Mutating an antibody against a TlpA family reductase

The target is a TlpA family protein disulfide reductase from a Verrucomicrobiota bacterium.

Target sequence: MQLLFMKTTLRWLLPISAAALTGLVIASTTKNSERPDRGSPPTQAPPWEMRDVEGKLLKSPDLKGKVVILDFWATWCGPCRLEIPDLVKLHKQYRSQGLVVIGASLDDGSAVVKSFMKQFNIGYPVAMADEKIQRAFGGIEAIPTTYIIDREGGIVHKHVGYTDRAQFEREIRPLLKP

Starting antibody Fv, numbered sequentially along each chain: VH: EVQLQESGPSLVKPSQTLSLTCSVTGDSVRRGFRSWIRKFPGNKLEYMGYINPYGRTKYHPSLKSRISITRDTSKNQYYLQLNSVTTEDTATYYCASDDEEVWGAGTTVTVSS VL: DIVLTQSPATLSVTPGDSVSLSCRASQSVGHQLHWYQQKSHESPRLLIKYYKHLNSGIPSRFSGSGSGTDFTLSINSVETEDFGMYFCQQFSGSSNTFGGGTKLEIK

Backbone model:
């Protein structure tokens, strides 16, 4: 099985035709700018709140100053399960440098998530992702979906599907330096 | 141990509907992704589509207008329905689950008048 | 659709040889690639998942490497039971396709 599709029924067979016909494409006319590759400031992650599996409130403003790996997942998701040991290791290795890993579970109830966390020795926070946070992030159409968020709350990377430890590490290390 | 077994007709006439059943043992049909894959003469494999734990489906673009994947949790089965078949649909059909870690034995379907 | 090109189409070897099978994608598939073995009259058998992870019960002489567009299945010291067809499968984004296969046969 490939990417796991959850709440939204977005069809991956999206026809290419509709977007190409809009007059909005006119805005793509070239402008002579002096260094077009100087990256824009990262898009800011939307504000969110979630309750963890024990009922404790997690709020995105409280994470300012931390590098965050926000992982949308579920206990039945094969590629999610394959990533989790690496996320556990990254959390342990980089926590003292300001990394926070947060699991946002799309499971229907917290009991199965708690059992899974014990089985997989998940030591990072895991919370229940409701429809509100999923809509805030534009709809979660496949899992795992993982956001890398810098200390200022900017989304620097987004991954849809399995991503290995080496890739996550390459992305977070530059963000962790003081 | 999860096991999958396909069942259904071995011969279907053109323009008819092909209906196959996958019987699941050792796990609930609701757990994980349940898919259908077919192998054409000449060893070409095609991923046809899946049904996920919440009952949502996704289909190969070329099949979208004529394919349906459904399930029945009380029988622990899931199904393939392919409408308006032609001789080009002659293939061995497999059901598979959970990142295609488990495959059924396959059932060969010939579409011929 | 993302095309997977497997090469060579046929690879003739003697038991004990070490071999590498190639799968090239027409565009990046990230890490979303599986390898299968299929012997005559059998179902495909998943060998390697997510480009490098050995599936449970698969001998350690099998390994996978690569990423993006270029992937390799390696068999260290081929055994007689290893002869058969090998397929790669990608499932990046909304695309899900298989390669045309490589036949591994005895020389």
């Amino acid at each position: 099985m490939q990417l796991l599709f959850m709440k939204t029924t977005l069809r991956w067979l999206l026809p290419i035709s509709a977007a190409a016909l809009t007059g909005l494409v006119i805005a793509s006319t070239t402008k002579n700018s002096e260094r077009p590759d100087r990256g824009s400031p990262p898009t800011q992650a939307p504000p969110w709140e979630m309750r963890d599996v024990e009922g404790k409130l997690l709020k995105s403003p409280d994470l300012k100053g931390k590098v965050v790996i926000l992982d949308f997942w579920a206990t039945w998701c094969g590629p999610c399960r394959l990533e989790i040991p690496d996320l556990v290791k990254l959390h342990k290795q980089y926590r003292s440098q300001g990394l926070v890993v947060i699991g946002a579970s799309l499971d229907d109830g917290s009991a199965v998530v708690k059992s899974f966390m014990k089985q997989f020795n998940i030591g990072y926070p895991v919370a229940m992702a409701d429809e509100k946070i999923q809509r805030a992030f534009g709809g979660i159409e496949a899992i795992p979906t993982t956001y890398i968020i810098d200390r200022e709350g900017g989304i620097v990377h987004k991954h849809v599907g399995y991503t290995d430890r080496a890739q996550f590490e390459r992305e977070i290390r530059p963000l962790l330096k003081p | 141990e999860v096991q999958l077994q396909e069942s259904g007709p071995s011969l279907v006439k053109p323009s008819q509907t092909l209906s196959l059943t996958c019987s699941v043992t050792g796990d609930s049909v609701r757990r994980g992704f349940r898919s259908w894959i077919r192998k054409f003469p000449g060893n070409k494999l095609e991923y046809m589509g899946y049904i996920n734990p919440y009952g949502r489906t996704k289909y190969h673009p070329s099949l979208k207008s004529r394919i349906s994947i459904t399930r029945d949790t009380s029988k622990n089965q899931y199904y393939l329905q392919l409408n308006s078949v032609t001789t080009e649909d002659t293939a061995t059909y497999y059901c598979a689950s959970d990142d295609e870690e488990v495959w059924g034995a396959g059932t060969t379907v010939t579409v011929s008048s | 659709d993302i095309v997977l090109t497997q090469s060579p189409a046929t690879l003739s070897v003697t038991p004990g040889d070490s071999v590498s099978l190639s799968c090239r994608a027409s565009q990046s598939v990230g890490h979303q690639l599986h390898w299968y073995q299929q012997k005559s009259h059998e179902s495909p058998r998943l060998l390697i998942k997510y480009y490098k992870h050995l599936n449970s019960g698969i001998p350690s002489r099998f390994s996978g490497s690569g990423s993006g567009t270029d992937f390799t299945l390696s068999i260290n010291s081929v055994e007689t039971e290893d002869f058969g067809m090998y397929f790669c499968q990608q499932f990046s984004g909304s695309s899900n396709t298989f390669g045309g296969g490589t036949k591994l046969e005895i020389k």

All structures and binding effects here come from computation rather than measurement.

Step 1. Heavy S35, in CDR-H1, has no lasting contact with the target. What does S35D do? Prediction: affinity falls, and the antibody has no reliable placement. No lost contact explains this, though the new negative charge may be poorly accommodated within the antibody. The starting design remains the parent sequence.

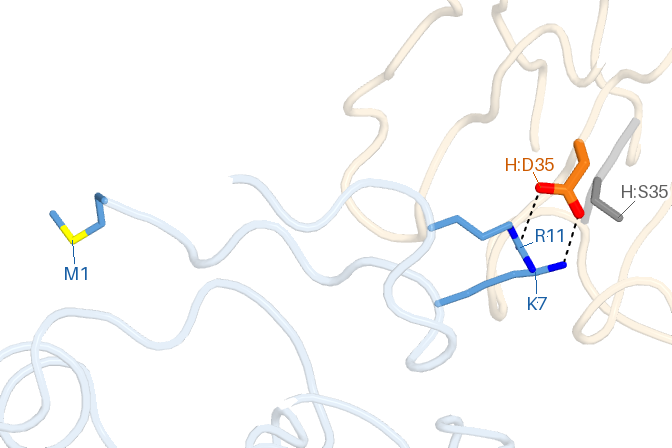
Heavy S35D with target M1, K7 and R11, showing the old side chain in gray, the new in orange and target residues in blue. Only one of the repeated predictions is pictured each time, with dashes for its possible hydrogen bonds; the text follows the consensus of the predictions, so the two can differ.

Step 2. Heavy N52 grazes target F5, while light Q32 rests against target G161 and Y162 and hydrogen-bonds to the Y162 backbone. How does heavy N52Y + light Q32M fare? Prediction: affinity falls sharply, with no dependable pose. Methionine cannot replace the amide's hydrogen bond, and tyrosine adds bulk, so either mutation could be responsible. Both are dropped.

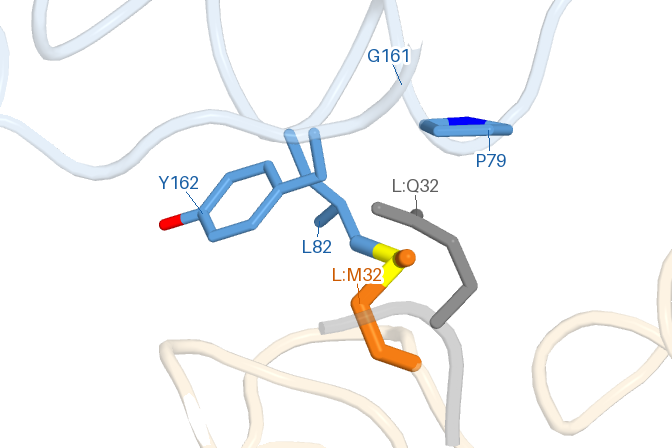
Light Q32M with target P79, L82, G161 and Y162.

Step 3. Heavy F33 lies against target M1, heavy N52 brushes target F5, and light H53 touches target L82 and Y162, hydrogen-bonding to the latter. What follows from heavy F33L + heavy N52Y + light H53D? Prediction: a large fall in affinity, and an uncertain binding position. Aspartate may suit the greasy L82 surface poorly, but the three effects cannot be separated. The parent sequence stands.

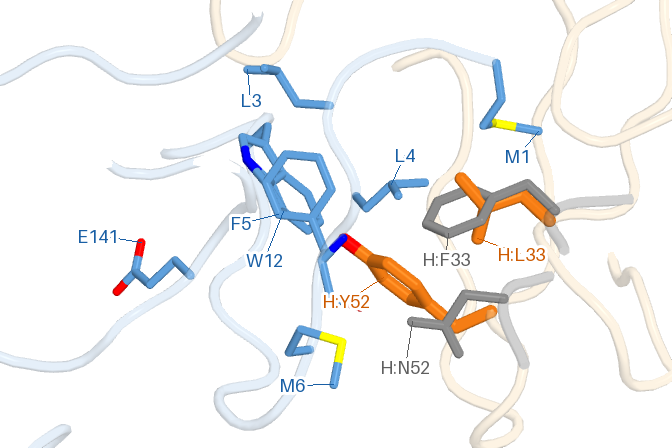
Heavy F33L + N52Y with target M1, L3, L4 and F5.

Step 4. Heavy Y50 contacts target M1 and F5, whereas heavy R34 and light F91 have no regular partner on the target. Where does heavy R34P + heavy Y50H + light F91I lead? Prediction: affinity falls steeply, and no trustworthy complex emerges. Proline might distort the end of CDR-H1, and histidine offers less packing surface than tyrosine, but neither is tested alone. None is kept.

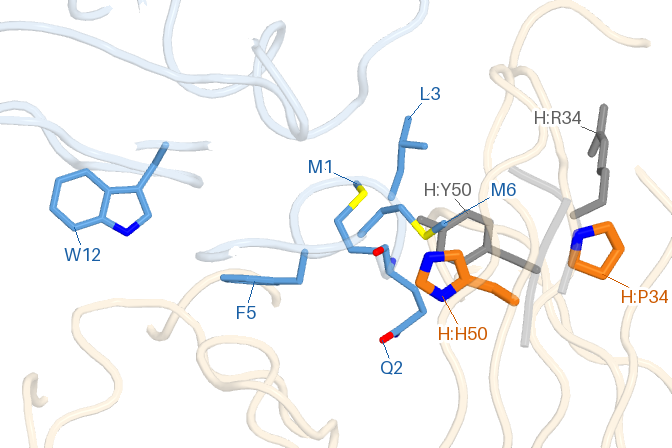
Heavy Y50H + R34P with target M1, Q2, L3 and F5.

Step 5. Heavy R56, in CDR-H2, makes no consistent target contact. What happens with R56Y? Prediction: affinity falls a long way, and the pose becomes unreliable. The contacts offer no explanation, so a residue can evidently matter to the model without visibly holding the target. Arginine stays.

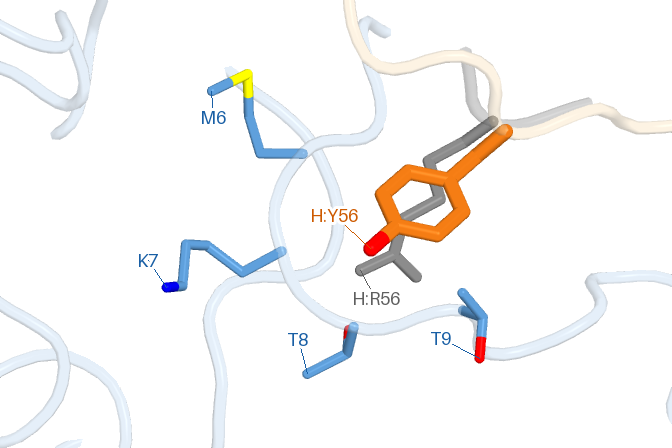
Heavy R56Y with target M6, K7, T8 and T9.

Step 6. Heavy F33 touches target M1, and light F91, in CDR-L3, has no stable target contact. What comes of heavy F33Q + light F91L? Prediction: affinity rises. Neither new residue holds the target, but the pose shifts, and heavy D99 in CDR-H3 now meets target W76 and hydrogen-bonds to the backbone of target G78. Removing one or both rings may let the antibody settle closer there. Both mutations enter the parent sequence.

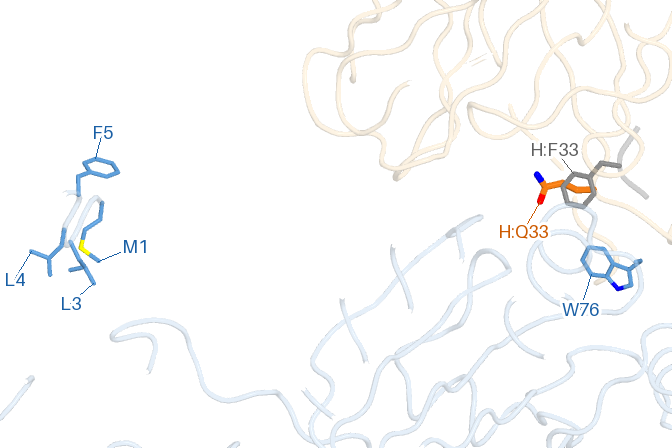
Heavy F33Q with target M1, L3, L4, F5 and W76.

Step 7. Light Y50, in CDR-L2, sits against target P79, L82 and Y162. How does Y50L change things? Prediction: affinity falls heavily, leaving no well-defined pose. Leucine is hydrophobic, but its branched shape probably cannot cover these three residues as a flat ring does. Tyrosine is retained.

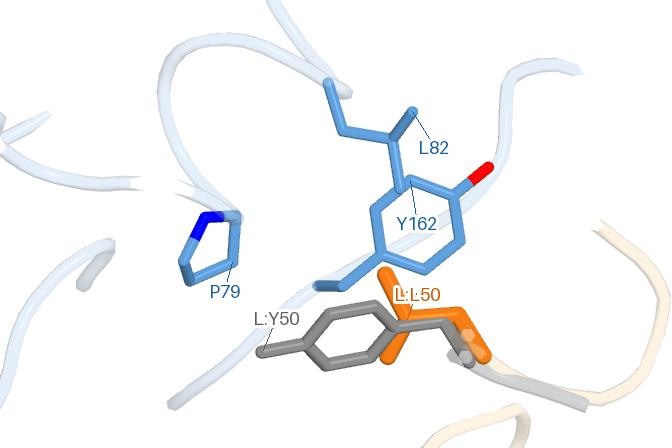
Light Y50L with target P79, L82 and Y162.

Step 8. Heavy Y54 now hydrogen-bonds to the backbone of target L106, heavy R56 still lacks a firm contact, and light Y50 covers target P79, L82 and Y162. What about heavy Y54T + heavy R56H + light Y50L? Prediction: a steep fall in affinity, without a credible placement. Y50L did as much alone, so little can be learned about the heavy mutations. All three are discarded.

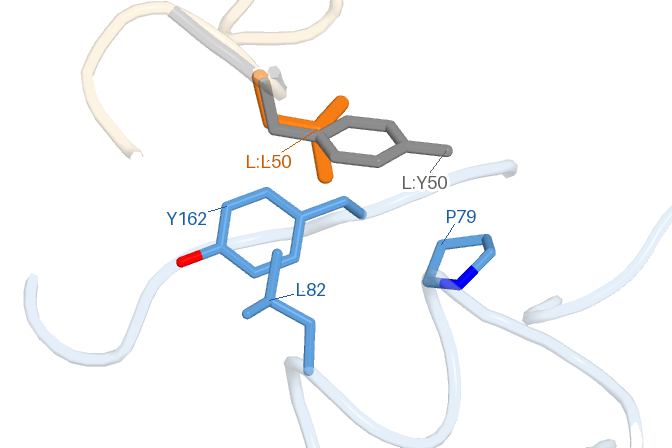
Light Y50L with target P79, L82 and Y162.

Step 9. Light Y50 still touches target P79, L82 and Y162. What does Y50F, which removes its hydroxyl, do? Prediction: affinity falls, though less than with leucine. Phenylalanine reaches the same three residues in a shifted pose. The ring seems to do much of the work, and the hydroxyl may help position it, although no hydrogen bond to the target is seen. The parent sequence keeps Y50.

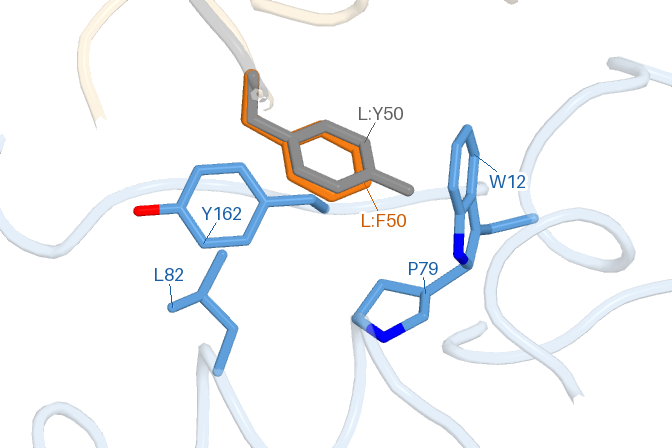
Light Y50F with target W12, P79, L82 and Y162.

Step 10. Light N96, in CDR-L3, has no persistent target contact. How does N96Y turn out? Prediction: affinity rises. Tyrosine also makes no lasting contact, and as the pose shifts, heavy Y54 loses its hydrogen bond to target L106. The contacts do not explain the gain, which might come from packing within the antibody. N96Y is carried forward.

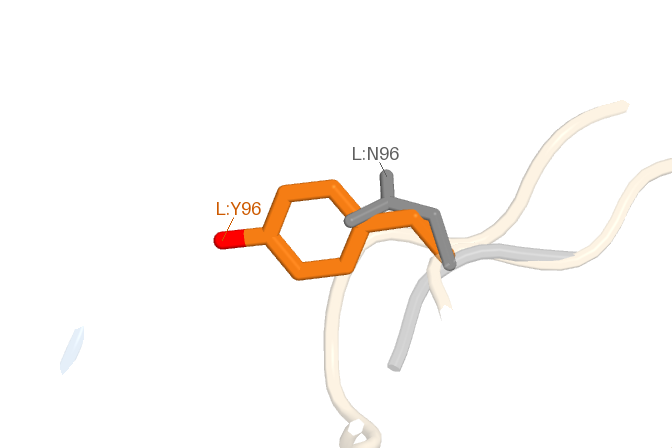
Light N96Y, with no target residue close enough to draw.

Step 11. Light H31, in CDR-L1, touches target Y162 and D164 and hydrogen-bonds to D164, while heavy D98 and light G30 have no regular contacts. What results from heavy D98E + light G30K + light H31L? Prediction: a rise in affinity. Light L31 gives up the hydrogen bond but lies along target Y162, T163 and D164. Light K30 grazes target V160, and heavy E98 holds nothing. In the shifted pose, heavy Y54 regains its bond to target L106 and touches target D107, and light K49 reaches target L82. Broader packing may explain the gain, but the credit belongs to the trio, which joins the parent sequence.

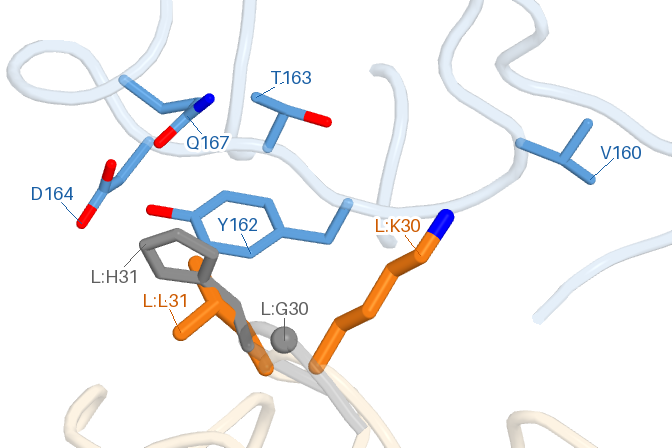
Light H31L + G30K with target V160, Y162, T163 and D164.

Step 12. Light Y50 continues to cover target P79, L82 and Y162. What is the effect of Y50I? Prediction: affinity falls sharply. Isoleucine touches the same residues, but the antibody adopts a different pose. Together with leucine and phenylalanine, this suggests that the patch favors an aromatic face over hydrophobicity alone. The mutation is left behind.

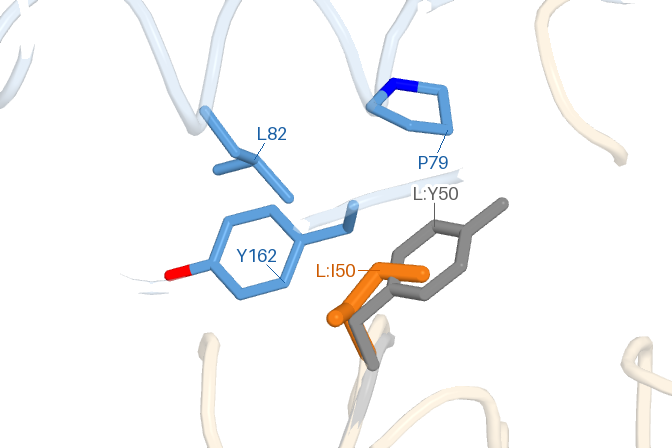
Light Y50I with target P79, L82 and Y162.

Step 13. Heavy G55 has no steady partner, and light L31 lies along target Y162, T163 and D164. How does heavy G55K + light L31R perform? Prediction: affinity falls greatly. Light R31 forms a salt bridge with target D164, but leaves target Y162 and T163 and approaches the like charge of target R170. The pose shifts, with light Q32 losing its packing against target Y162 and light K49 against target L82. Repulsion and lost packing may outweigh the bridge. Heavy K55 holds nothing, yet replacing glycine could also strain its loop. Neither is kept.

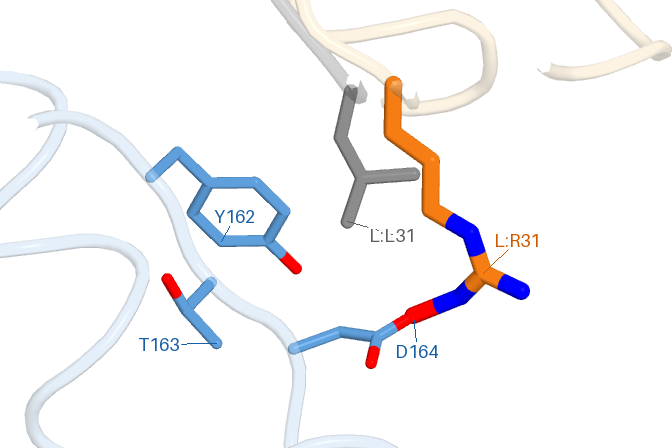
Light L31R with target Y162, T163 and D164.

Step 14. Light L91 makes no sustained target contact. What does L91R bring? Prediction: affinity falls. Arginine finds no target partner either, and the pose is different. The contacts give no reason, though a long, charged side chain might disturb the neighboring loops. Leucine remains.

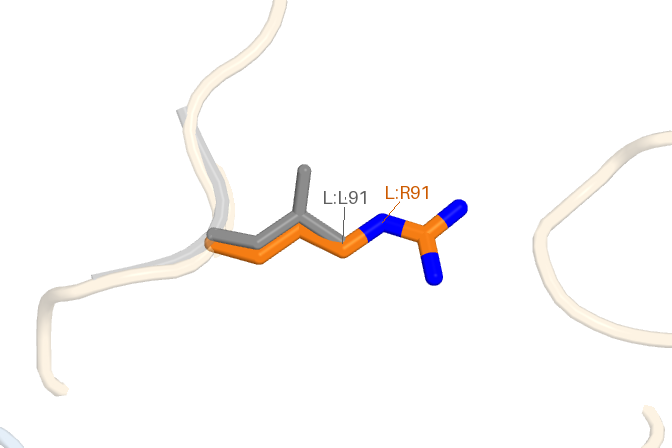
Light L91R, with no target residue near enough to show.

Step 15. Heavy R56 is still without a stable target contact. What happens when R56D reverses its charge? Prediction: affinity falls, even though the shifted pose gives heavy Y54 a hydrogen bond to target W76. Aspartate itself holds nothing. Since tyrosine also did worse here, arginine's charge or reach may matter in a way these contacts do not reveal. The parent sequence is unchanged.

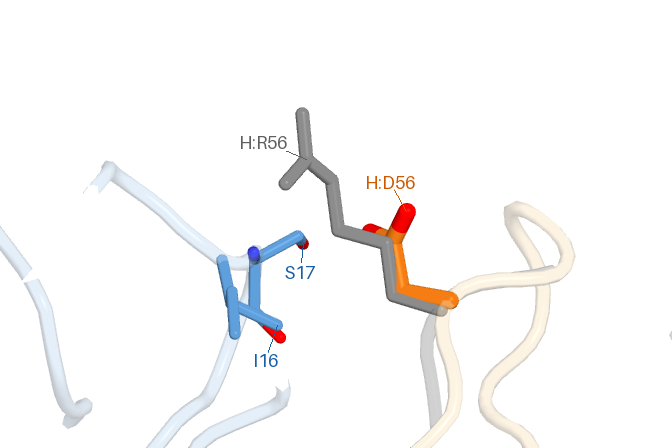
Heavy R56D with target I16 and S17.

Step 16. Heavy Y54 now touches target W76, D107 and D108 and hydrogen-bonds to the backbones of target L106 and D108. What does Y54Q do? Prediction: affinity rises. Glutamine touches only target L106, but the pose shifts so that heavy N52 meets target W76 and heavy R56 hydrogen-bonds to the backbone of target I140. The slimmer side chain probably lets CDR-H2 fit better as a whole. Y54Q joins the parent sequence.

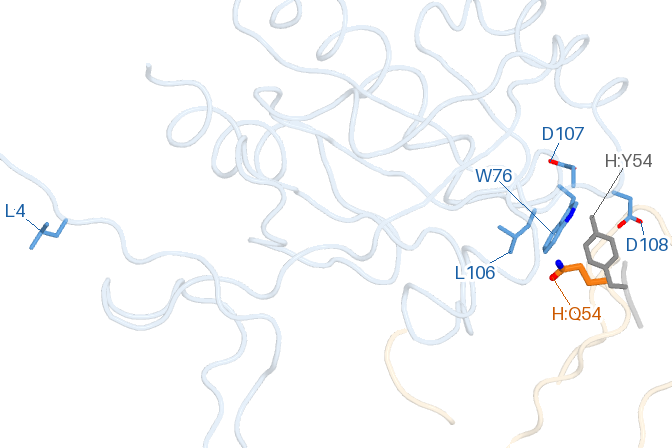
Heavy Y54Q with target W76, L106, D107 and D108.

Step 17. Heavy N52 rests against target W76, and light G93 has no lasting contact. What follows from heavy N52T + light G93S? Prediction: a fall in affinity. Neither new residue holds the target, and the shifted pose loses the backbone hydrogen bonds from heavy R56 to target I140 and heavy D99 to target G78. Losing the W76 contact may loosen the heavy chain's grip, although G93S could contribute. Both are dropped.

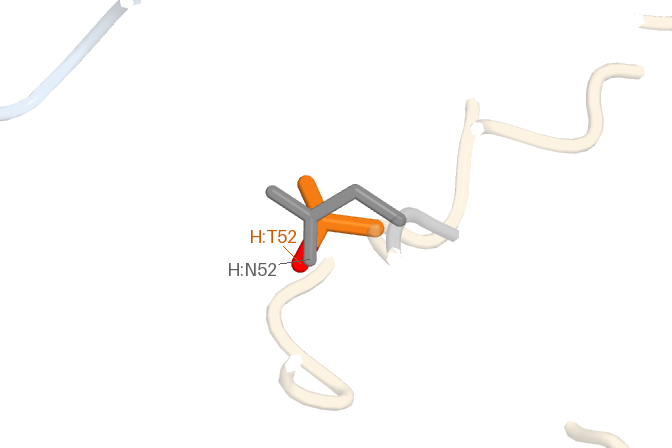
Heavy N52T, with no target residue close enough to draw.

The best design is the parent sequence from step 16, carrying heavy F33Q + Y54Q + D98E and light G30K + H31L + F91L + N96Y. Its predicted affinity is far above that of the starting design, and its interface is modelled with confidence.

Final sequence: VH: EVQLQESGPSLVKPSQTLSLTCSVTGDSVRRGQRSWIRKFPGNKLEYMGYINPQGRTKYHPSLKSRISITRDTSKNQYYLQLNSVTTEDTATYYCASEDEEVWGAGTTVTVSS VL: DIVLTQSPATLSVTPGDSVSLSCRASQSVKLQLHWYQQKSHESPRLLIKYYKHLNSGIPSRFSGSGSGTDFTLSINSVETEDFGMYFCQQLSGSSYTFGGGTKLEIK

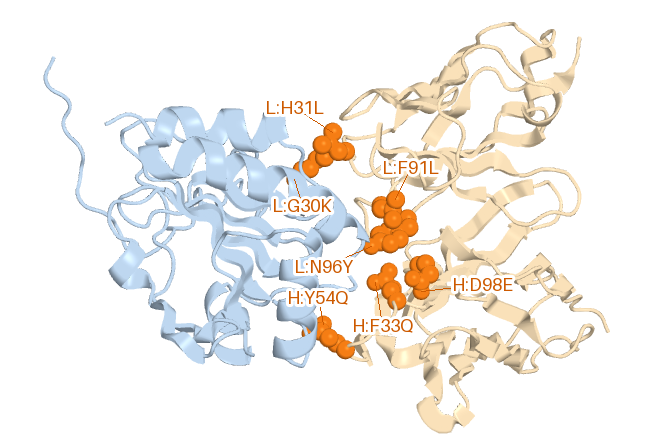
The final complex, with the target pale blue, the antibody pale orange and side chains that differ from the start as orange spheres.

Against this target, the predictions favor an aromatic ring, best of all tyrosine, at light 50, covering target P79, L82 and Y162. Around it, light Q32 and H53 combine packing with hydrogen bonds to target Y162, and light Y51 hydrogen-bonds to target D164. Leucine at light 31 adds packing against target Y162 and D164, though it was only tested alongside other mutations.

On the heavy chain, the predictions favor compact N52 and P53 against target W76, and glutamine over tyrosine at 54, beside target L106. Heavy R56 bonds to the backbone of target I140. Heavy D99 bonds to the backbone of target G78 and forms a salt bridge with target R81, while heavy R30 pairs with target D108. The initial contacts with target M1 and F5 appear dispensable.

The predictions argue against branched aliphatic residues at light 50, tyrosine or aspartate at heavy 56, aspartate at heavy 35 and arginine at light 91. Less certainly, they disfavor replacing heavy N52 or putting a positive charge at light 31, near target R170. Overall, they favor side chains that let both chains settle onto the target together, even at the cost of an individual hydrogen bond.